# Designing a minibinder for a DapH/DapD/GlmU-related protein

The target is a DapH/DapD/GlmU-related protein from Actinomycetes, possibly a single domain of it. The site lies in the short strands and loops of its first 22 residues.

Target sequence: MTGCFINFDAVFLDPAPITLGNHVQIGPRCQLLTPLHPMEDHEARKAGVESAGPITIGNNVWLGGGVIVCPNVTIGDNVVIGAGSVVTRDIPSHTFAAGYPARVKREI

The starting design is a 90-residue minibinder that cannot be placed reliably on the target.

Starting sequence: QSNEAAKMQIMFYDDGDDVVAEIDLRDVDPAVTSVRISVEDKDGNVTDLATVEVDANRRVTATVEWPDDGDKTFIITFSDGSHVRITLAD

Computed backbone of the complex, before any changes:
């Protein structure tokens, strides 16, 4: 484990694991969110049913400021996520992704 | 379930065989005066490694000595009871 930097006001909601590889830089106000609540089952949601999906971030990853990572997301190695993005799905290694939802913009 | 929006900056780096955690609490509630650093193993067993008082510059430095095995889960517990839990891959 080496070289991770987590900047101010980052939020880690961790009922499931949030795993960082080596050399991960997390910009300010990033949110890594593992909790899940039922979307379609209205009675279960009302009753407080919840689960969680883990987040895994690979090696040499930079999350720009204000990035939100949703549950059940794996970000590969050598990835940059543009500031303010919302990552709702896995991001392959060696890419730059950005947006809401984040989409791969180019290979890097 | 973790609550926390940590208003802190954390850096983890190697110092020989040790891992050093440096925490900047400048934006954390001044009522928080100490930090407990713990690790959780793969079976869920938690070991407290250090309790460190927040210094005059609102910073904590702690050295973590780990066995050489897989992923390590840090639990950083503030004196108000809130915590941040982060797993660092080997």

All structures and binding effects here come from computation, not experiment. Each variant is made from the current lead and compared with it. Edits always refer to the binder, and target residues are identified as such.

## 1. I86W + D90T

With no contacts yet established, what happens when I86 in strand 7 becomes tryptophan and the terminal D90 becomes threonine?

The variant scores below the starting design and is dropped. It also lacks a reliable placement, so contacts cannot explain the decline.

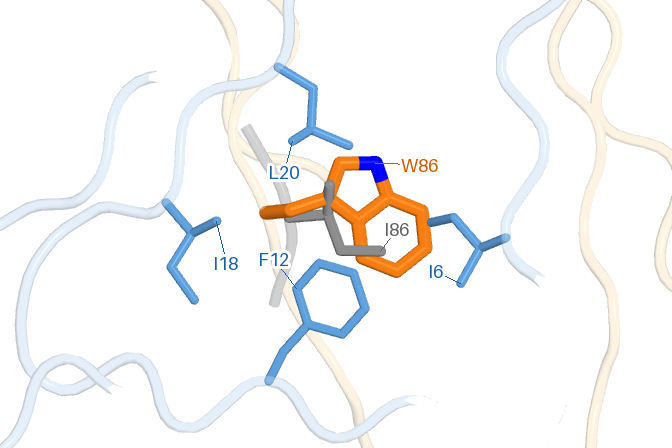
I86W is shown with the old side chain in gray, the new one in orange, and target I6, F12, I18 and L20 in blue. Only one of the repeated predictions is pictured each time, with dashes for its possible hydrogen bonds; the text goes by what most predictions agree on, which may be fewer bonds.

## 2. Q1S + A5V + A89R

How do serine, valine and arginine fare in place of Q1, A5 and A89, loop residues with no defined partners?

The edits are predicted to be tolerated, with no clear gain, and are not kept. V5 rests on target V11, while R89 hydrogen-bonds to the backbone of target L20 and I57 and lies against target G21. New contacts alone do not guarantee progress.

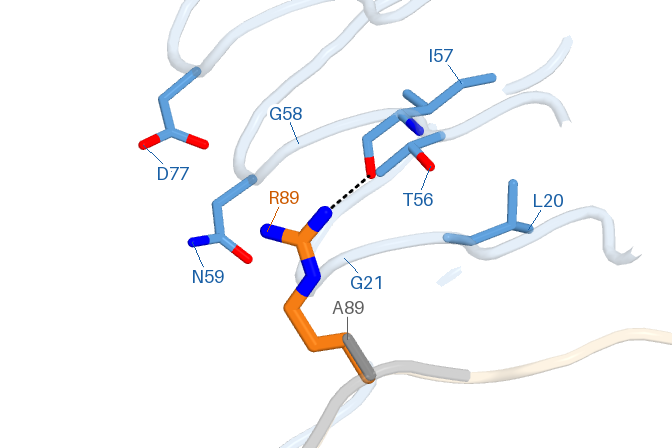
A89R is shown among target residues including L20, G21 and I57.

## 3. K7R + R26V

Neither K7 in strand 1 nor R26 in strand 2 has an established contact. What follows from making them arginine and valine?

Predicted affinity rises sharply, and this variant becomes the current lead. R7 packs against target D9 and forms a salt bridge with it, while V26 meets target F8. Matching a charge and a neighboring nonpolar ring plausibly settles the binder, though neither edit is tested alone.

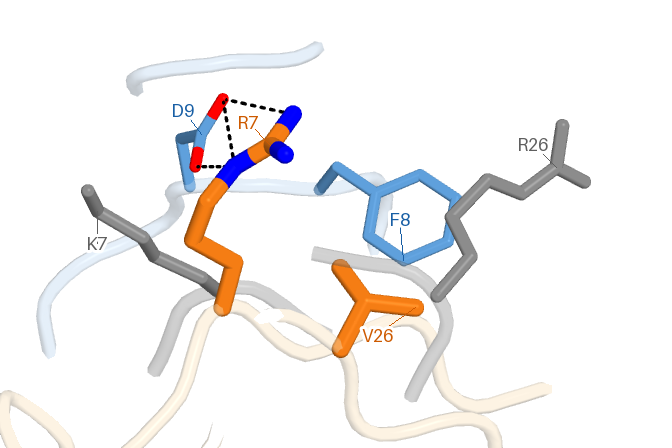
K7R + R26V appears beside target F8 and D9.

## 4. F12L + L88F

Binder F12 in strand 1 pairs its backbone with target G3 and C4, and L88 in strand 7 touches target L20. What if the two binder residues trade side chains?

Predicted binding is weaker, so the swap is discarded. L12 preserves the backbone bonds, and F88 reaches target M1, C4, I6 and L20. The wider contact leaves the loss unexplained.

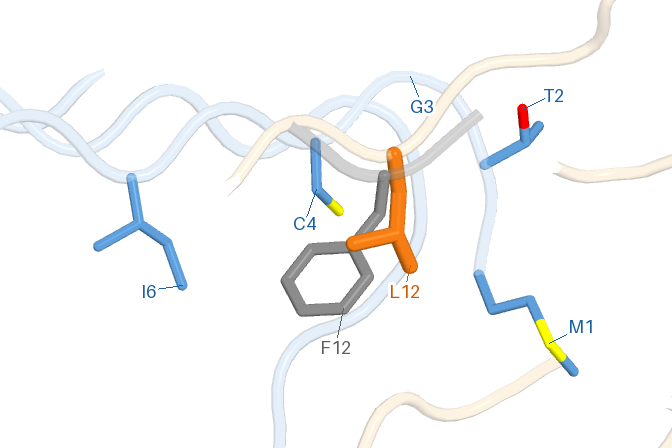
F12L is drawn with target M1, T2, G3, C4 and I6.

## 5. M11R

M11 in strand 1 lies against target F5. How does a charged arginine fare beside this ring?

The edit is predicted to be advantageous and is carried forward. R11 still contacts target F5. Its long hydrocarbon stem may stand in for methionine while its positive tip interacts favorably with the aromatic face.

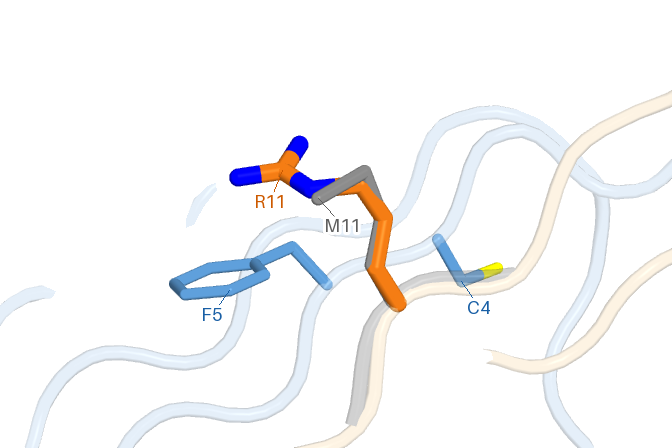
M11R is shown next to target C4 and F5.

## 6. Q1G + P67E

The terminal Q1 shares a backbone hydrogen bond with target D14, while P67 in strand 5 has no lasting target contact. What do glycine and glutamate do here?

The result is expected to be a stronger binder and takes over as the current lead. G1 keeps the bond and adds another from its backbone to target D14. Glycine's flexibility may help, although E67 could contribute without directly engaging the target.

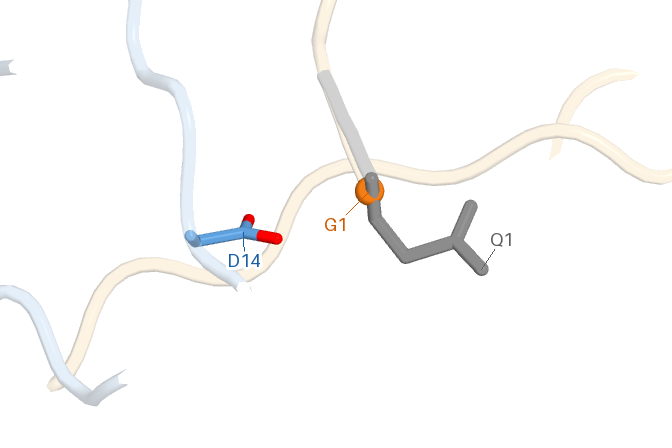
Q1G appears with target D14.

## 7. A5G + D18N

Neither A5 in the opening loop nor D18 in strand 2 consistently touches the target. Does changing them to glycine and asparagine matter?

Predicted affinity falls steeply, and the edits are dropped. The binder no longer has a dependable placement. The old contacts offer no explanation, though a looser loop or altered charge could act indirectly.

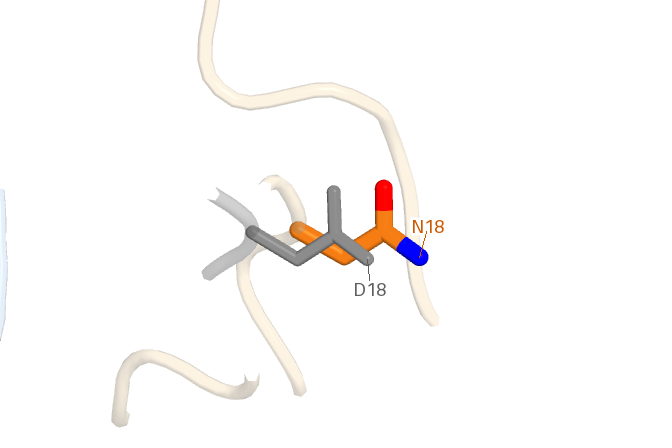
D18N is shown with no target residue near enough to draw.

## 8. N3Y + A89Q

In the end loops, N3 hydrogen-bonds to the backbone of target A10 and F12, and A89 pairs its backbone with target L20. How do tyrosine and glutamine compare?

This variant scores far below the current lead. Q89 retains its backbone bond, but Y3 rests on target V11 without asparagine's hydrogen bonds, and some packing on target F8, D9 and F12 disappears. Losing the small polar anchor at position 3 is a plausible but unproven cause.

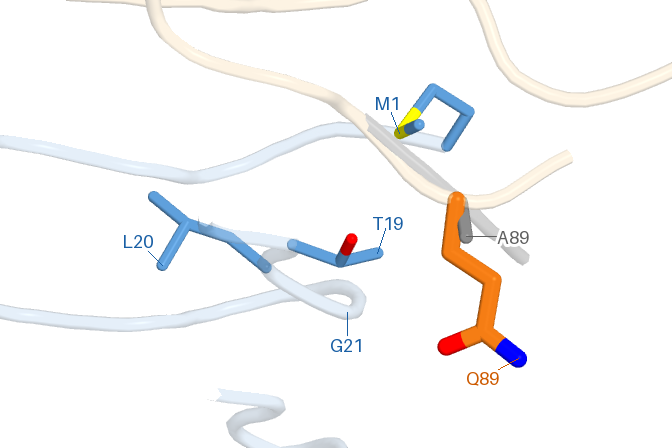
A89Q is drawn beside target M1, T19, L20 and G21.

## 9. R7A + R85M + A89V

R7 forms the salt bridge to target D9, while R85 in strand 7 and A89 bond through their backbones to target D14 and L20. What if all three are replaced with nonpolar residues?

The combination is predicted to be severely damaging. Both backbone bonds survive, but A7 only grazes target F8, and some packing on target F8, F12 and L20 is lost elsewhere. The missing salt bridge probably contributes, though its effect is not isolated.

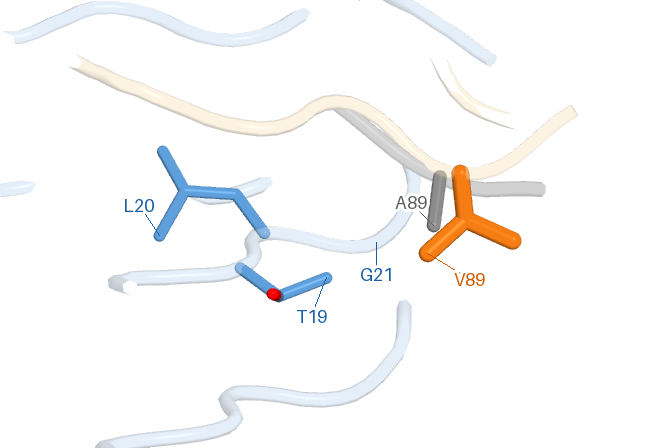
A89V appears with target T19, L20 and G21.

## 10. D90N

The last residue, D90, just brushes target M1 and N22. What does removing its side-chain charge do?

Predicted binding is essentially unchanged, and D90 stays. Asparagine makes the same faint contacts, suggesting that this charge matters little to the interface.

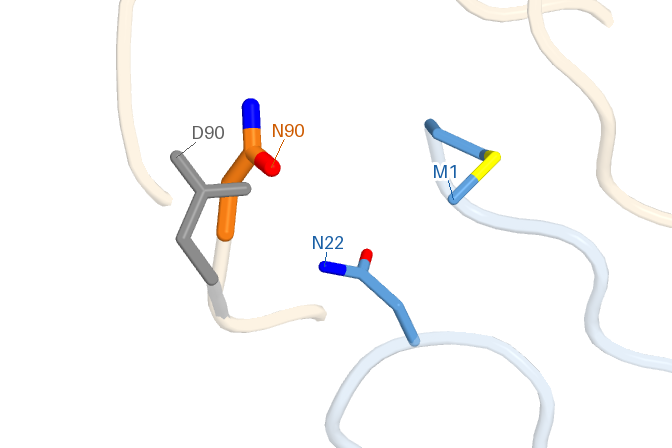
D90N is shown near target M1 and N22.

## 11. D15E + S82Q + T87V

T87 in strand 7 pairs its backbone with target I18 and L20 and touches target T19. D15 in strand 1 and S82 in strand 7 have no regular target partners. What comes of editing all three?

The variant scores above the current lead and replaces it. V87 keeps threonine's contacts and adds packing against target I18, while binder S2 and E4 now meet target L13 and V11. Exchanging a hydroxyl for a methyl may suit this nonpolar spot, but indirect help from E15 or Q82, both still off the interface, remains possible.

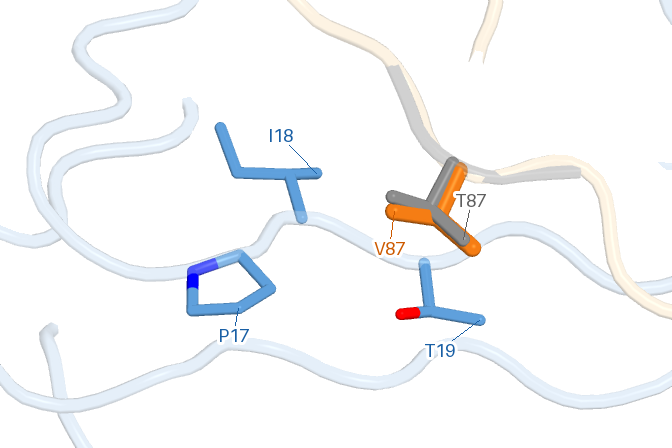
T87V is drawn with target P17, I18 and T19.

## 12. L88I

L88 now sits against target M1. Does its isomer, isoleucine, behave differently?

Predicted affinity falls, so leucine stays. I88 loses target M1 and only skims target L20. Branching closer to the backbone probably fits less well, even at equal size.

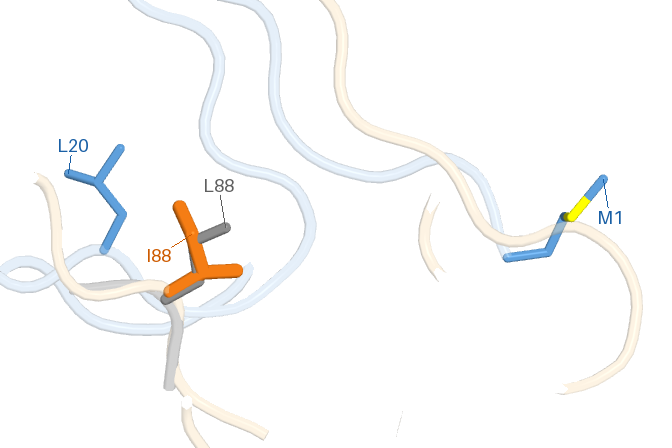
L88I appears beside target M1 and L20.

## 13. V84P + L88A

In strand 7, V84 contacts target F12 and L88 contacts target M1. What is the effect of proline and alanine?

Predicted binding is much weaker, and the binder cannot be placed with confidence. Proline may distort the strand, since it lacks a backbone hydrogen-bond donor, and alanine has little of leucine's reach. Either could be responsible.

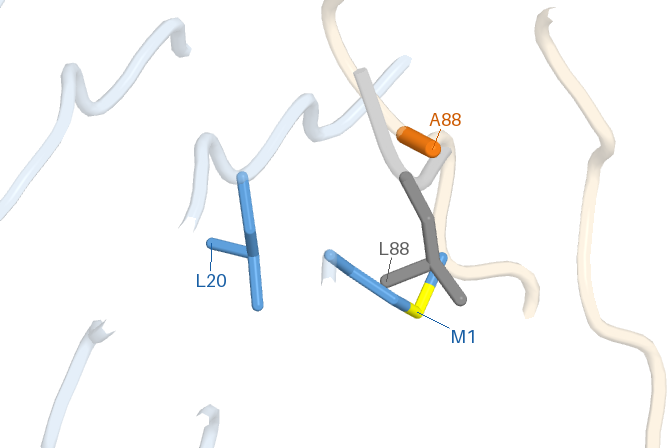
L88A is shown with target M1 and L20.

## 14. S2V + R7D + D24Y

Loop residue S2 touches target L13, R7 pairs with target D9, and D24 in strand 2 lies against target F8. How do valine, aspartate and tyrosine fare in their places?

This is expected to be a weaker binder. Y24 still meets target F8, but V2 hardly reaches target L13, and the opening loop loses hydrogen bonds to target A10, F12 and D14. D7 bonds to the backbone of target D9 yet brings two negative charges together. Repulsion and the loosened loop may both count.

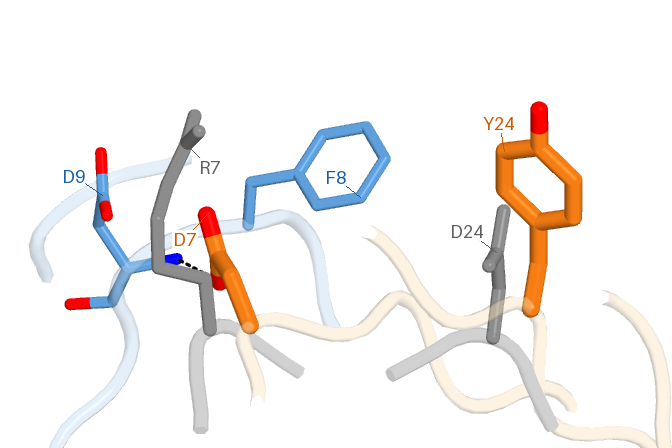
R7D + D24Y is drawn beside target F8 and D9.

## 15. I86W

I86 now nestles against target F12 and L20. What does tryptophan do here as a lone edit?

Predicted affinity falls drastically, and no reliable binding arrangement remains. The large ring system probably crowds the space where strand 7 meets the target, which is also consistent with variant 1.

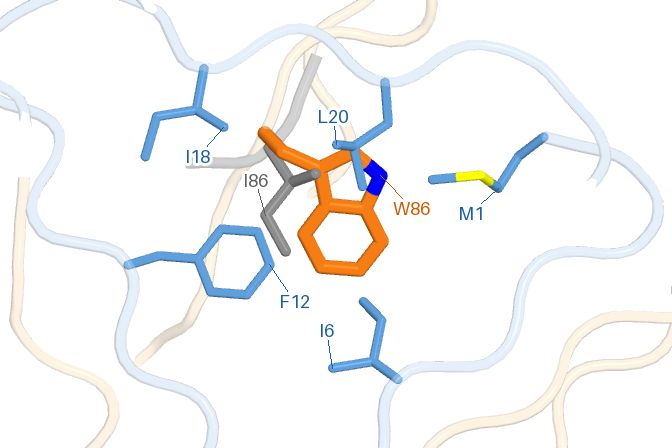
I86W appears among target M1, I6, F12, I18 and L20.

## 16. G1Q + V87T + D90N

G1 bonds to target D14, V87 packs against target I18 and T19, and D90 grazes target M1 and N22. What happens when the first two revert and the third becomes asparagine?

Together the edits are predicted to be damaging. Q1 loses the bonds to target D14, and T87 keeps its backbone pairing but no longer packs against target I18. Because D90N alone is neutral in variant 10, the reversions are the likelier cause.

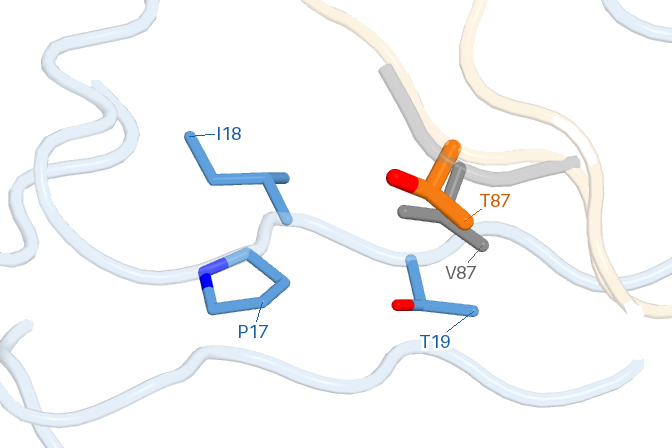
V87T is shown with target P17, I18 and T19.

## 17. L88I + D90L

L88 rests on target M1, which D90 touches only lightly. How does isoleucine at 88 fare alongside a terminal leucine?

The pair scores far below the current lead. I88 meets target L20 and L90 meets target T2, but contacts with target M1, F8, F12 and L13 are lost. The drop exceeds that for L88I alone, hinting that a nonpolar tail shifts the binder unfavorably.

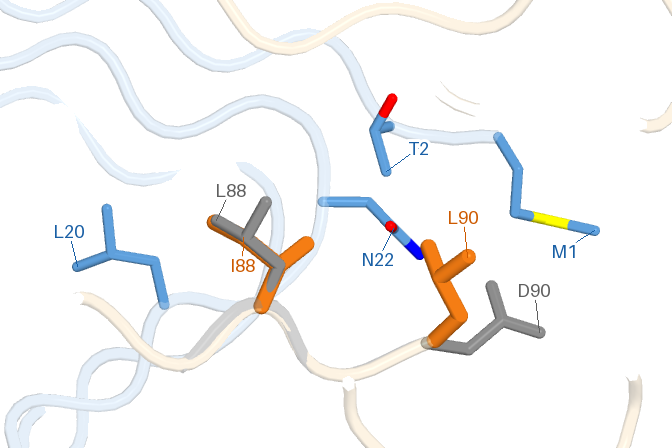
L88I + D90L is drawn with target M1, T2, L20 and N22.

## 18. R7I + Y13H + D68Y

R7 holds its salt bridge to target D9, Y13 in strand 1 skims target T2 and G3, and loop residue D68 brushes target M1. What do isoleucine, histidine and tyrosine bring?

Predicted binding is weaker, and the current lead stands. H13 remains peripheral, Y68 packs against target M1, and I7 lies on target F8 and D9. The added packing may not make up for the salt bridge and the lost contacts with target V11 and L13.

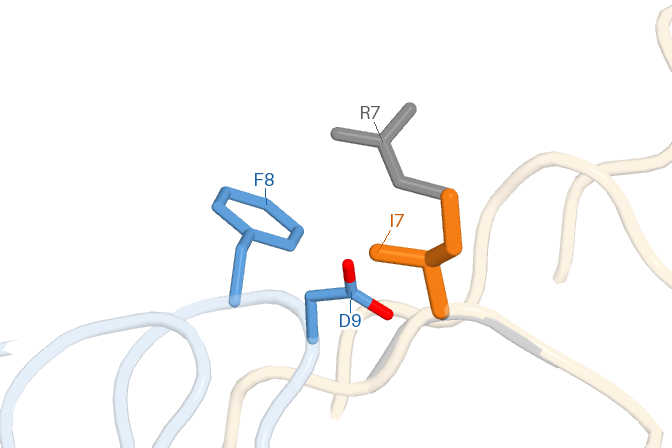
R7I appears next to target F8 and D9.

## The final design

Variant 11 is the best overall, carrying Q1G + K7R + M11R + D15E + R26V + P67E + S82Q + T87V. Its interface is modelled with confidence, and its predicted binding is far stronger than that of the starting design.

Final sequence: GSNEAARMQIRFYDEGDDVVAEIDLVDVDPAVTSVRISVEDKDGNVTDLATVEVDANRRVTATVEWEDDGDKTFIITFSDGQHVRIVLAD

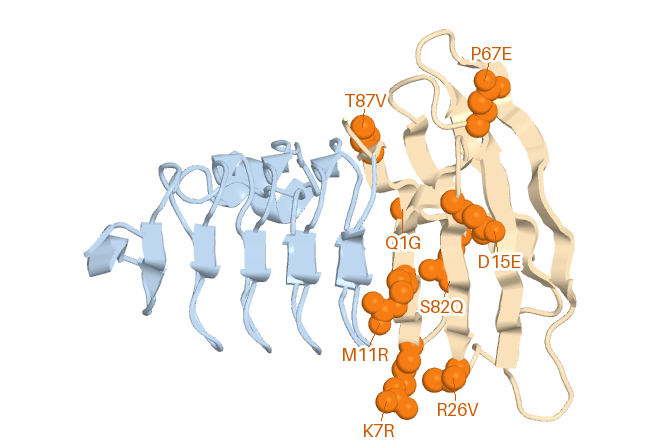
The final complex shows the target in pale blue and the binder in pale orange, with side chains that differ from the start as orange spheres.

## What this target wants from a binder

The predictions favor two binder strands that pair with the target's backbone. In strand 1, I10 and F12 bond to target I6, C4 and G3, while V87 in strand 7 and the nearby A89 bond to target I18 and L20.

Around the first pairing, they favor arginine at 7 for target D9, arginine at 11 for target F5, and valine at 26 for target F8. Along the second, they favor moderately sized nonpolar side chains: V84 and I86 on target F12, V87 on target I18, and L88 on target M1. The opening loop appears to work best with a flexible G1 bonding to target D14 and a polar N3 bonding to the backbone of target A10 and F12. Among these preferences, only those at 11, 86 and 88 rest on single edits.

The predictions argue against tryptophan at 86 and isoleucine at 88. Less certainly, they discourage removing the positive charge at 7, putting proline in strand 7, or placing a bulky nonpolar residue at 3 or 90. Even positions away from the interface deserve care, as A5G + D18N shows, and extra contacts seem to be worth little when they displace established ones.